Scientist: The target is the lipoyl-binding domain of the lipoamide acyltransferase from the Bacillus subtilis branched-chain alpha-keto acid dehydrogenase complex: IEQMTMPQLGESVTEGTISKWLVAPGDKVNKYDPIAEVMTDKVNAEVPSSFTGTITELVGEEGQTLQVGEMICKIE

The starting antibody Fv is: VH: QVQLVQSGAEVKKPGSSVKVSCKASGGTSSITEDSWVRQAPGQGLEWMGGILLFNSLVNYAQKFQGRVTITADESTSTAYMELSSLRSEDTAVYYCARLEITFSSGSSITTHYKMIWGQGTTVTVSS VL: QSALTQPASVSASPGQSITISCTGTSSLFGRNGALSWYQQHPGKAPKLLIFDVSKRASGVSHRFSGSKSGNTASLTISGLQAEDEADYYCASENDNNEDVFGTGTKVTVL

In silico complex, binder last:
Amino acid sequence: IEQMTMPQLGESVTEGTISKWLVAPGDKVNKYDPIAEVMTDKVNAEVPSSFTGTITELVGEEGQTLQVGEMICKIE
Amino acid sequence: QVQLVQSGAEVKKPGSSVKVSCKASGGTSSITEDSWVRQAPGQGLEWMGGILLFNSLVNYAQKFQGRVTITADESTSTAYMELSSLRSEDTAVYYCARLEITFSSGSSITTHYKMIWGQGTTVTVSS
Amino acid sequence: QSALTQPASVSASPGQSITISCTGTSSLFGRNGALSWYQQHPGKAPKLLIFDVSKRASGVSHRFSGSKSGNTASLTISGLQAEDEADYYCASENDNNEDVFGTGTKVTVL
């Protein structure tokens, strides 16, 4: 089980809001596949998977704002 | 256009360390991975490790675990690979490579990959 | 470490097609199938040709195509040209999150 966290999506960006999940628990993903869309005050961006595996849990909810480094989902 | 410029050739003695730099210019992608690959004379490619810049996650090849350190300095756009306890079999050309990932939005998300390689750094280990 | 095995060399005349095989274990190829191919001319850095088994990198000729069946991936070069003379490597991720290069194939254009 590995954890994926809210990435730093730009210089000086400290947080991001999950606008849309692109995956669900049980989905198989490759490293670099987009797993979520995130909004910040500077940019909107897709978040890539850091691992190849199967998504086991989505921790952040759509509409939730999370700090850079906070866990957003789990993968095995 | 992104370019990766590596530090110059080095001649090292066994038991010492080498730190190779890889400076990026012209790139704007926020989602990148820098990798280090070496090639001994007349041999194939050998992955040493990589760093995901967007979350600082580092992976090392098991063969080099304990001897290699991969870091990045975002303020200077420079990645580093340091290899310690050098031996003659570490003589090789060392490459940095950057994978840049972008996503096109629209009716569906399309992933675009762009890989750029540095020019290589020759490290010679001899007594 | 675990190897991706390629033929040492392949040769053909200009205009012909060649196929380079890359054979691994079922554990390597059972992971999502993320496999890439690289081209390297003498004295030059490698160049990514194919990612995700069959997708061409930007700027890569349509003469290059990739496929996978079972534990064997294949790179096909159609319409062989002199500039295709180079070394070719497959690459994949193992179950320790390491990238692994194949043994390499020298392509000679006769």

Where do they meet?

Colleague: The heavy-chain loops cover target residues P7, K31, Y32, P34 and E46 through F51, while the light chain sits by N30 and T52. Numbering is sequential along each chain, and residues without a chain name are the target's. Every structure and effect here is predicted, with no binding measurements involved.

Scientist: Explain what heavy-chain I31F does to binding.

Colleague: It enhances predicted binding and becomes the parent. The CDR-H1 isoleucine touches only P48, whereas phenylalanine also reaches P7, L9, A45, E46 and V47. The larger ring probably buries more of this mostly nonpolar patch.

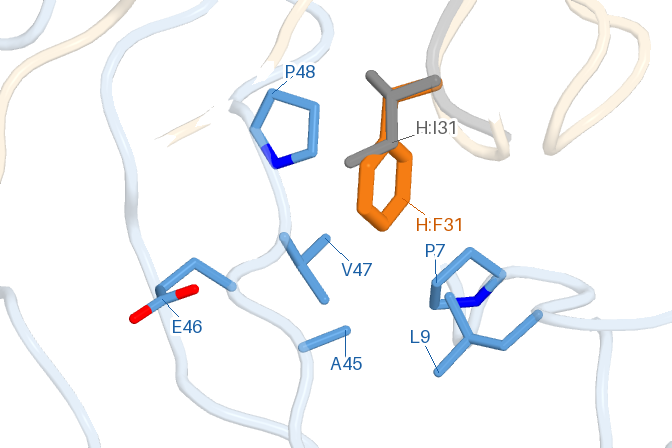
Heavy-chain I31F, old side chain gray and new orange, with target P7, L9 and A45 through P48 in blue. Each close-up shows one of several predicted models, with close polar atoms joined by dashes; the text counts only contacts that most of the models share.

Scientist: Are heavy-chain S105R and T111K with light-chain R31D deleterious?

Colleague: No, they are predicted to be advantageous, and all carry forward. The old residues only graze the target. In CDR-H3, the new arginine forms salt bridges with E37 and E46, while the lysine pairs with D33, lies against Y32 and hydrogen-bonds to the K31 backbone. The CDR-L1 aspartate pairs with K28. Complementary charge is a plausible explanation, though no swap is isolated.

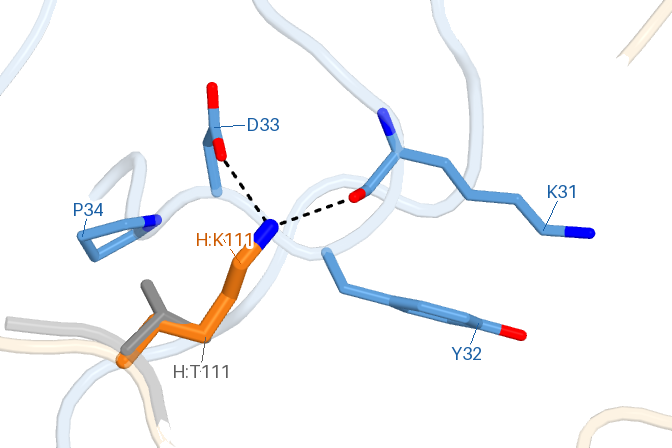
Heavy-chain T111K with target K31, Y32, D33 and P34.

Scientist: Estimate whether heavy-chain Y113L improves, impairs or maintains binding.

Colleague: It likely improves binding, and we keep it. Both side chains rest against Y32, so that contact doesn't explain the gain. Perhaps the smaller leucine lets other residues settle: heavy-chain I101 now reaches P48 and heavy-chain F54 regains a backbone hydrogen bond with Q8, although other packing is lost.

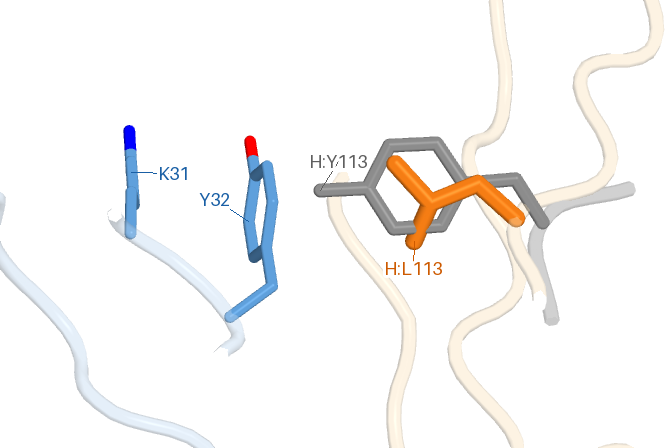
Heavy-chain Y113L with target K31 and Y32.

Scientist: Do heavy-chain F31I, F54I and L113F with light-chain G33N hurt binding?

Colleague: Yes, predicted binding suffers badly, so the parent stays. Heavy-chain position 31 shrinks back to touching P48 alone, undoing an earlier gain and probably contributing to the drop. The other heavy-chain swaps keep their contacts, while the light-chain asparagine loses glycine's backbone hydrogen bond to N30.

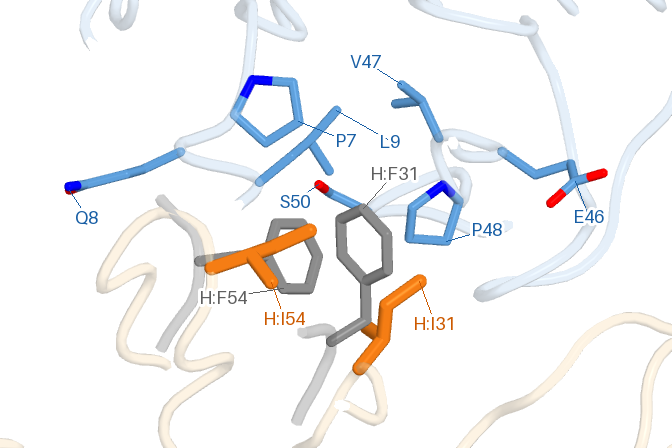
Heavy-chain F31I and F54I with target P7, Q8, L9 and P48.

Scientist: What do heavy-chain L52R, L99Y and F103L do?

Colleague: They severely impair predicted binding, and we drop them. In the parent, the leucines contact S50 and Y32 respectively, and the phenylalanine covers D33, P34, E46 and P48. The variant has no reliable modelled placement, so its contacts cannot tell us why.

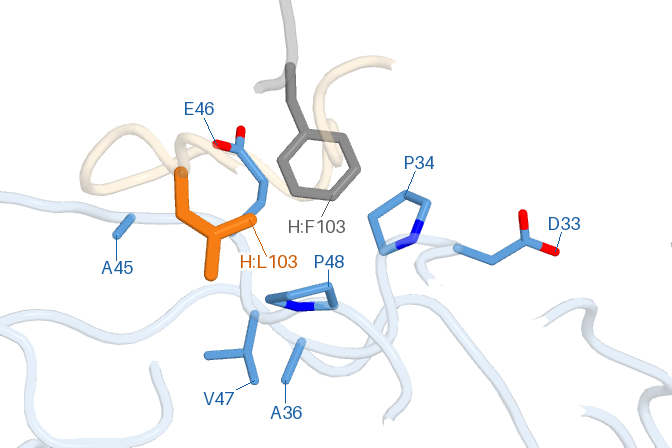
Heavy-chain F103L laid onto the parent's pose, with target D33, P34, E46 and P48.

Scientist: Is combining heavy-chain F54W and N55V with light-chain G33D and N97Q deleterious?

Colleague: No, the prediction is favorable, and this becomes the parent. In CDR-H2, tryptophan keeps the contacts with P7, Q8 and P48, reaches Y32, and uses its ring NH to hydrogen-bond to the P48 backbone. Valine trades a hydrogen bond to S50 for packing against P7. The light-chain aspartate keeps the N30 backbone bond, and the glutamine stays on F51 but loses a bond to E2. Tryptophan looks the likeliest contributor, but the credit is shared.

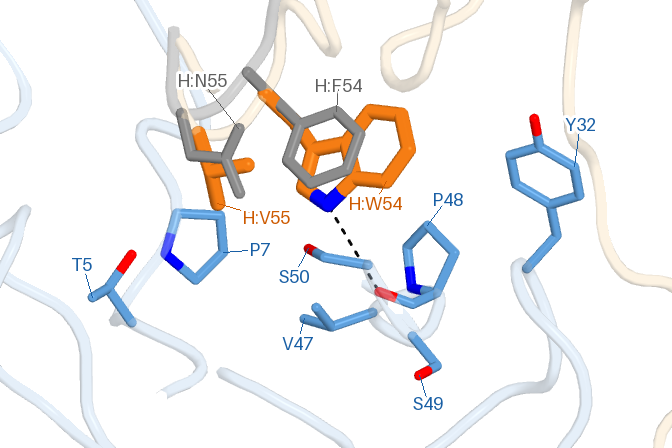
Heavy-chain F54W and N55V with target P7, Y32, P48 and S50.

Scientist: Would heavy-chain V55W, F103H and I109N improve, impair or maintain binding?

Colleague: They likely impair it, so the parent stands. Tryptophan adds contacts with T5, V47 and P48, and histidine gains a bond to the Y32 backbone while leaving D33. Asparagine, however, gives up isoleucine's hold on L22 and most of P34. Polar side chains may suit that greasy surface poorly.

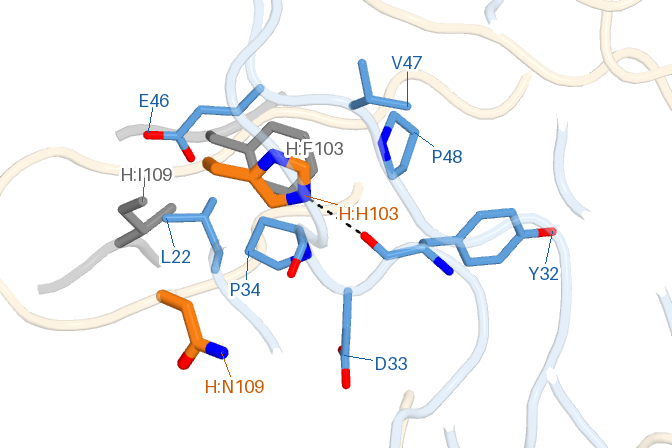
Heavy-chain F103H and I109N with target L22, Y32, P34, E46 and P48.

Scientist: Does binding suffer with heavy-chain E33D, L52Y and F103W plus light-chain D31Y?

Colleague: Yes, heavily in the prediction, and none is kept. The shorter heavy-chain aspartate loses the K31 salt bridge, and the light-chain tyrosine loses the one with K28. The larger heavy-chain residues add hydrogen bonds to K31 and the Y32 backbone, but heavy-chain W54 and I101 loosen their hold on P48. Crowding is one possible cause.

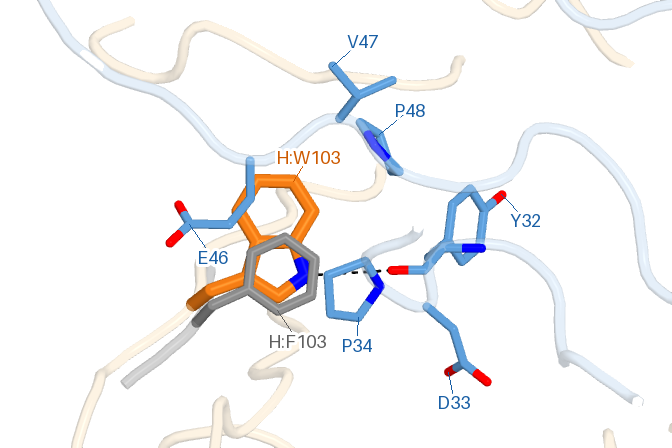
Heavy-chain F103W with target Y32, D33, P34, E46 and P48.

Scientist: Explain the effect of heavy-chain W54V, F103V, K111Q and L113W.

Colleague: Predicted binding falls sharply, so we keep the parent. Replacing the two rings with valines gives up their packing on Y32, D33, P34 and P48. Glutamine cannot form the D33 salt bridge, and the new tryptophan still touches only Y32. The center of the interface is probably left underfilled.

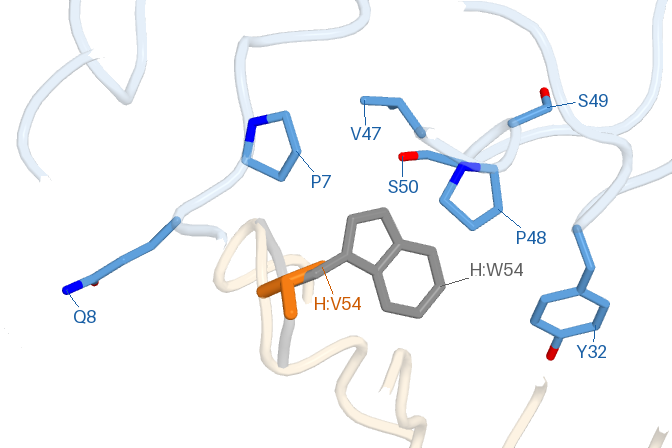
Heavy-chain W54V with target P7, Q8, Y32 and P48.

Scientist: Is heavy-chain E33Q deleterious?

Colleague: No, it is predicted to be neutral, and the parent stays. Glutamine loses the K31 salt bridge but still packs against and hydrogen-bonds to Y32. The charge here therefore seems dispensable.

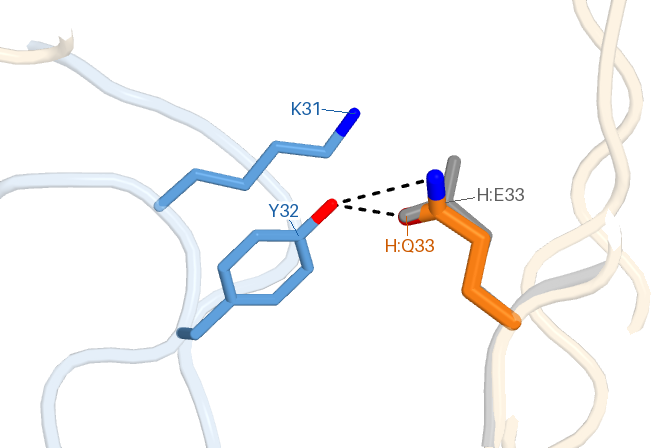
Heavy-chain E33Q with target K31 and Y32.

Scientist: What is your estimate for light-chain D33Y?

Colleague: It likely maintains binding, without replacing the parent. The hydrogen bond to N30 comes from the binder's backbone, so tyrosine preserves it. Neighboring light-chain A34 slips off N30 at little apparent cost.

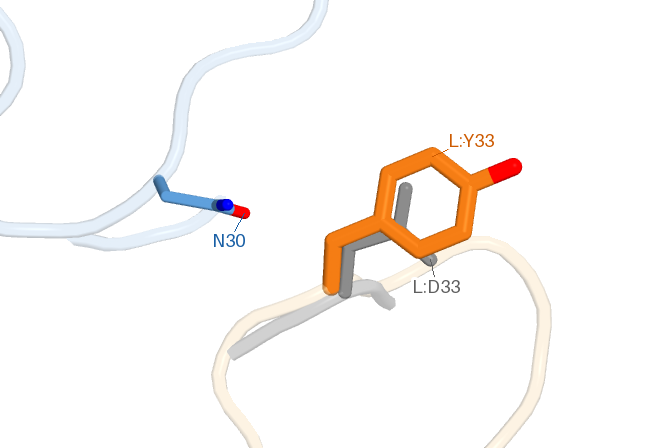
Light-chain D33Y with target N30.

Scientist: Does light-chain D52Y hurt binding?

Colleague: No, predicted binding is essentially unchanged, and so is the parent. This CDR-L2 aspartate hydrogen-bonds to N30 but sits near the like-charged target D33. Tyrosine removes that repulsion and bonds to the K31 backbone instead, while heavy-chain K111 loses its own bond there. The gains and losses may cancel.

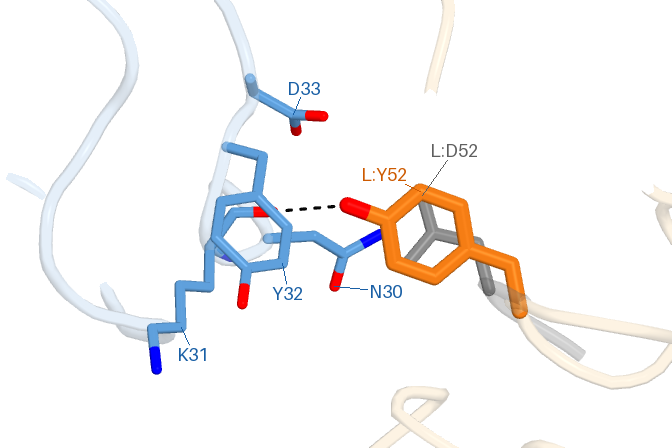
Light-chain D52Y with target N30, K31, Y32 and D33.

Scientist: What does light-chain D31K do?

Colleague: It leaves predicted binding about the same, and we retain the aspartate. The K28 salt bridge disappears, and lysine finds no lasting partner. That bridge seems to add little, hinting that the heavy-chain swaps introduced alongside it mattered more.

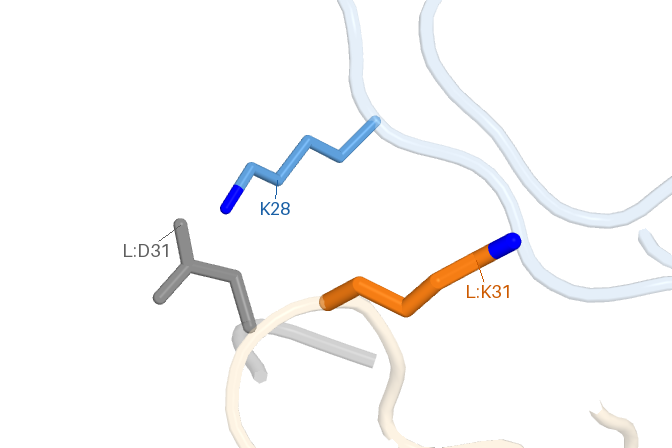
Light-chain D31K with target K28.

Scientist: Are heavy-chain I101L and R105I with light-chain D33S deleterious?

Colleague: Yes, they are predicted to be, so we drop them. Leucine keeps Y32 and P48, and serine keeps the N30 backbone bond. The new isoleucine touches E46 but forfeits arginine's salt bridges with E37 and E46. That is the leading suspect, though heavy-chain W54 also loses its bond to P48.

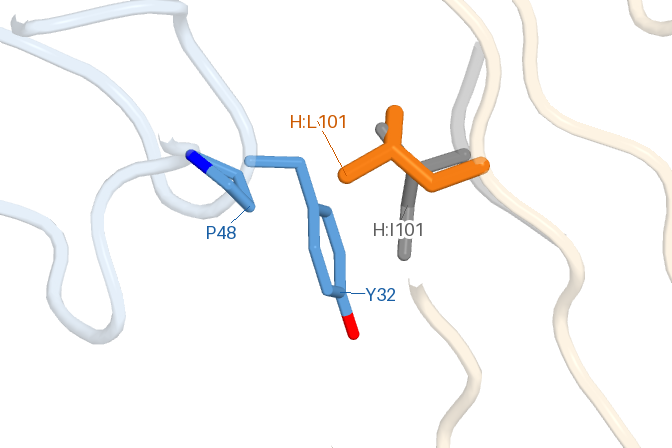
Heavy-chain I101L with target Y32 and P48.

Scientist: Estimate the effect of light-chain D33N.

Colleague: Binding is likely maintained, and the parent stays. Asparagine only brushes N30, so even the backbone hydrogen bond made by aspartate appears optional.

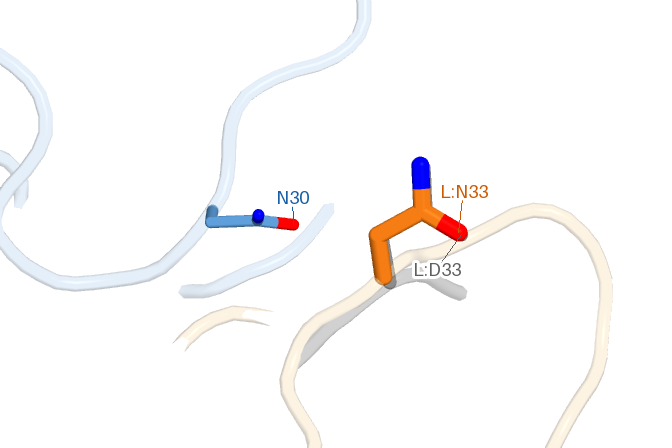
Light-chain D33N with target N30.

Scientist: Do heavy-chain L99S, I101Y and R105F with light-chain D33S hurt binding?

Colleague: Yes, the predicted loss is large, and none carries forward. The heavy-chain serine abandons Y32, the light-chain serine leaves N30, and tyrosine keeps Y32 but misses P48. Phenylalanine lies against E37, A45 and E46 without offsetting the acids' charge. Lost packing and lost salt bridges probably add up.

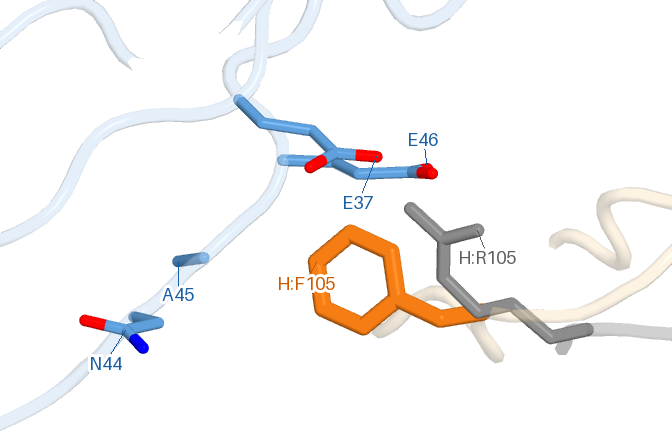
Heavy-chain R105F with target E37, A45 and E46.

Scientist: Explain what heavy-chain F31L, V55Y and L57W do to binding.

Colleague: They impair predicted binding, so the parent holds. Tyrosine leaves P7 for Q3, M4, T5, S50 and F51, and tryptophan stays on F51. The new leucine, like isoleucine earlier, reaches only P48, and heavy-chain W54 trades its bonds with Q8 and P48 for one to S50. Extra contacts at the edge apparently don't repay those central losses.

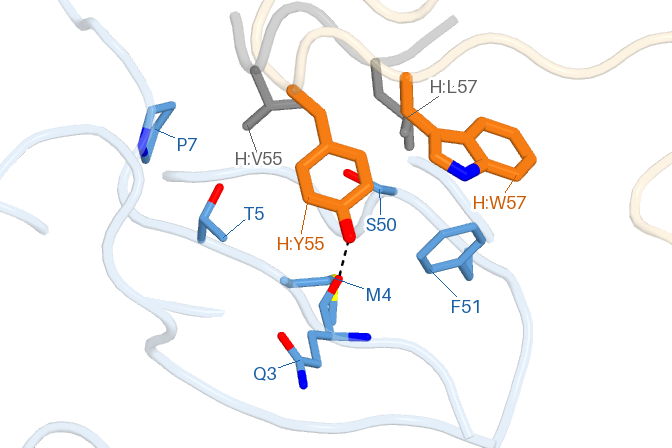
Heavy-chain V55Y and L57W with target Q3, M4, T5, S50 and F51.

Scientist: Which design comes out best overall?

Colleague: The one with heavy-chain I31F, F54W, N55V, S105R, T111K and Y113L, plus light-chain R31D, G33D and N97Q. It is predicted to bind far better than the start, with a confidently modelled interface: VH: QVQLVQSGAEVKKPGSSVKVSCKASGGTSSFTEDSWVRQAPGQGLEWMGGILLWVSLVNYAQKFQGRVTITADESTSTAYMELSSLRSEDTAVYYCARLEITFSRGSSITKHLKMIWGQGTTVTVSS VL: QSALTQPASVSASPGQSITISCTGTSSLFGDNDALSWYQQHPGKAPKLLIFDVSKRASGVSHRFSGSKSGNTASLTISGLQAEDEADYYCASENDNQEDVFGTGTKVTVL

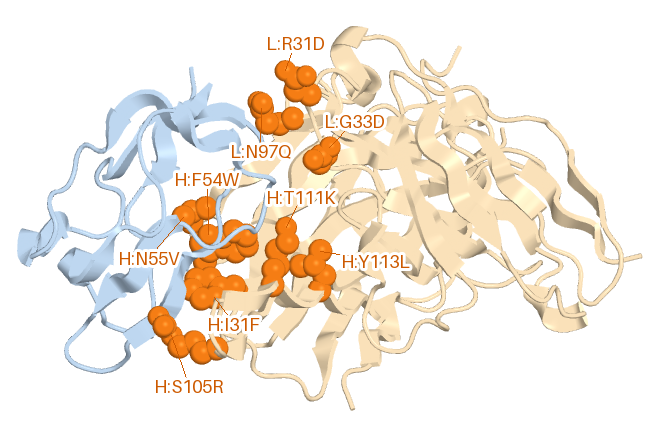
The final complex, target pale blue and binder pale orange, with side chains that differ from the start as orange spheres.

Scientist: So what does this target want from a binder?

Colleague: The predictions favor heavy-chain packing around P48 and Y32. On that chain, they favor phenylalanine at 31, tryptophan at 54, phenylalanine at 103, and aliphatic residues at 99, 101, 109 and 113. Positive charges at heavy-chain 105 and 111 suit the acidic E37, E46 and D33. Only the preferences at heavy-chain 31 and 113 are isolated by single swaps, so the others are less certain.

The charge at heavy-chain 33 and the side chains at light-chain 31, 33 and 52 seem to matter little. The predictions argue against shrinking the central rings, putting polar residues against L22 and P34, removing the positive charges facing the acids, or adding bulk that disturbs neighboring contacts.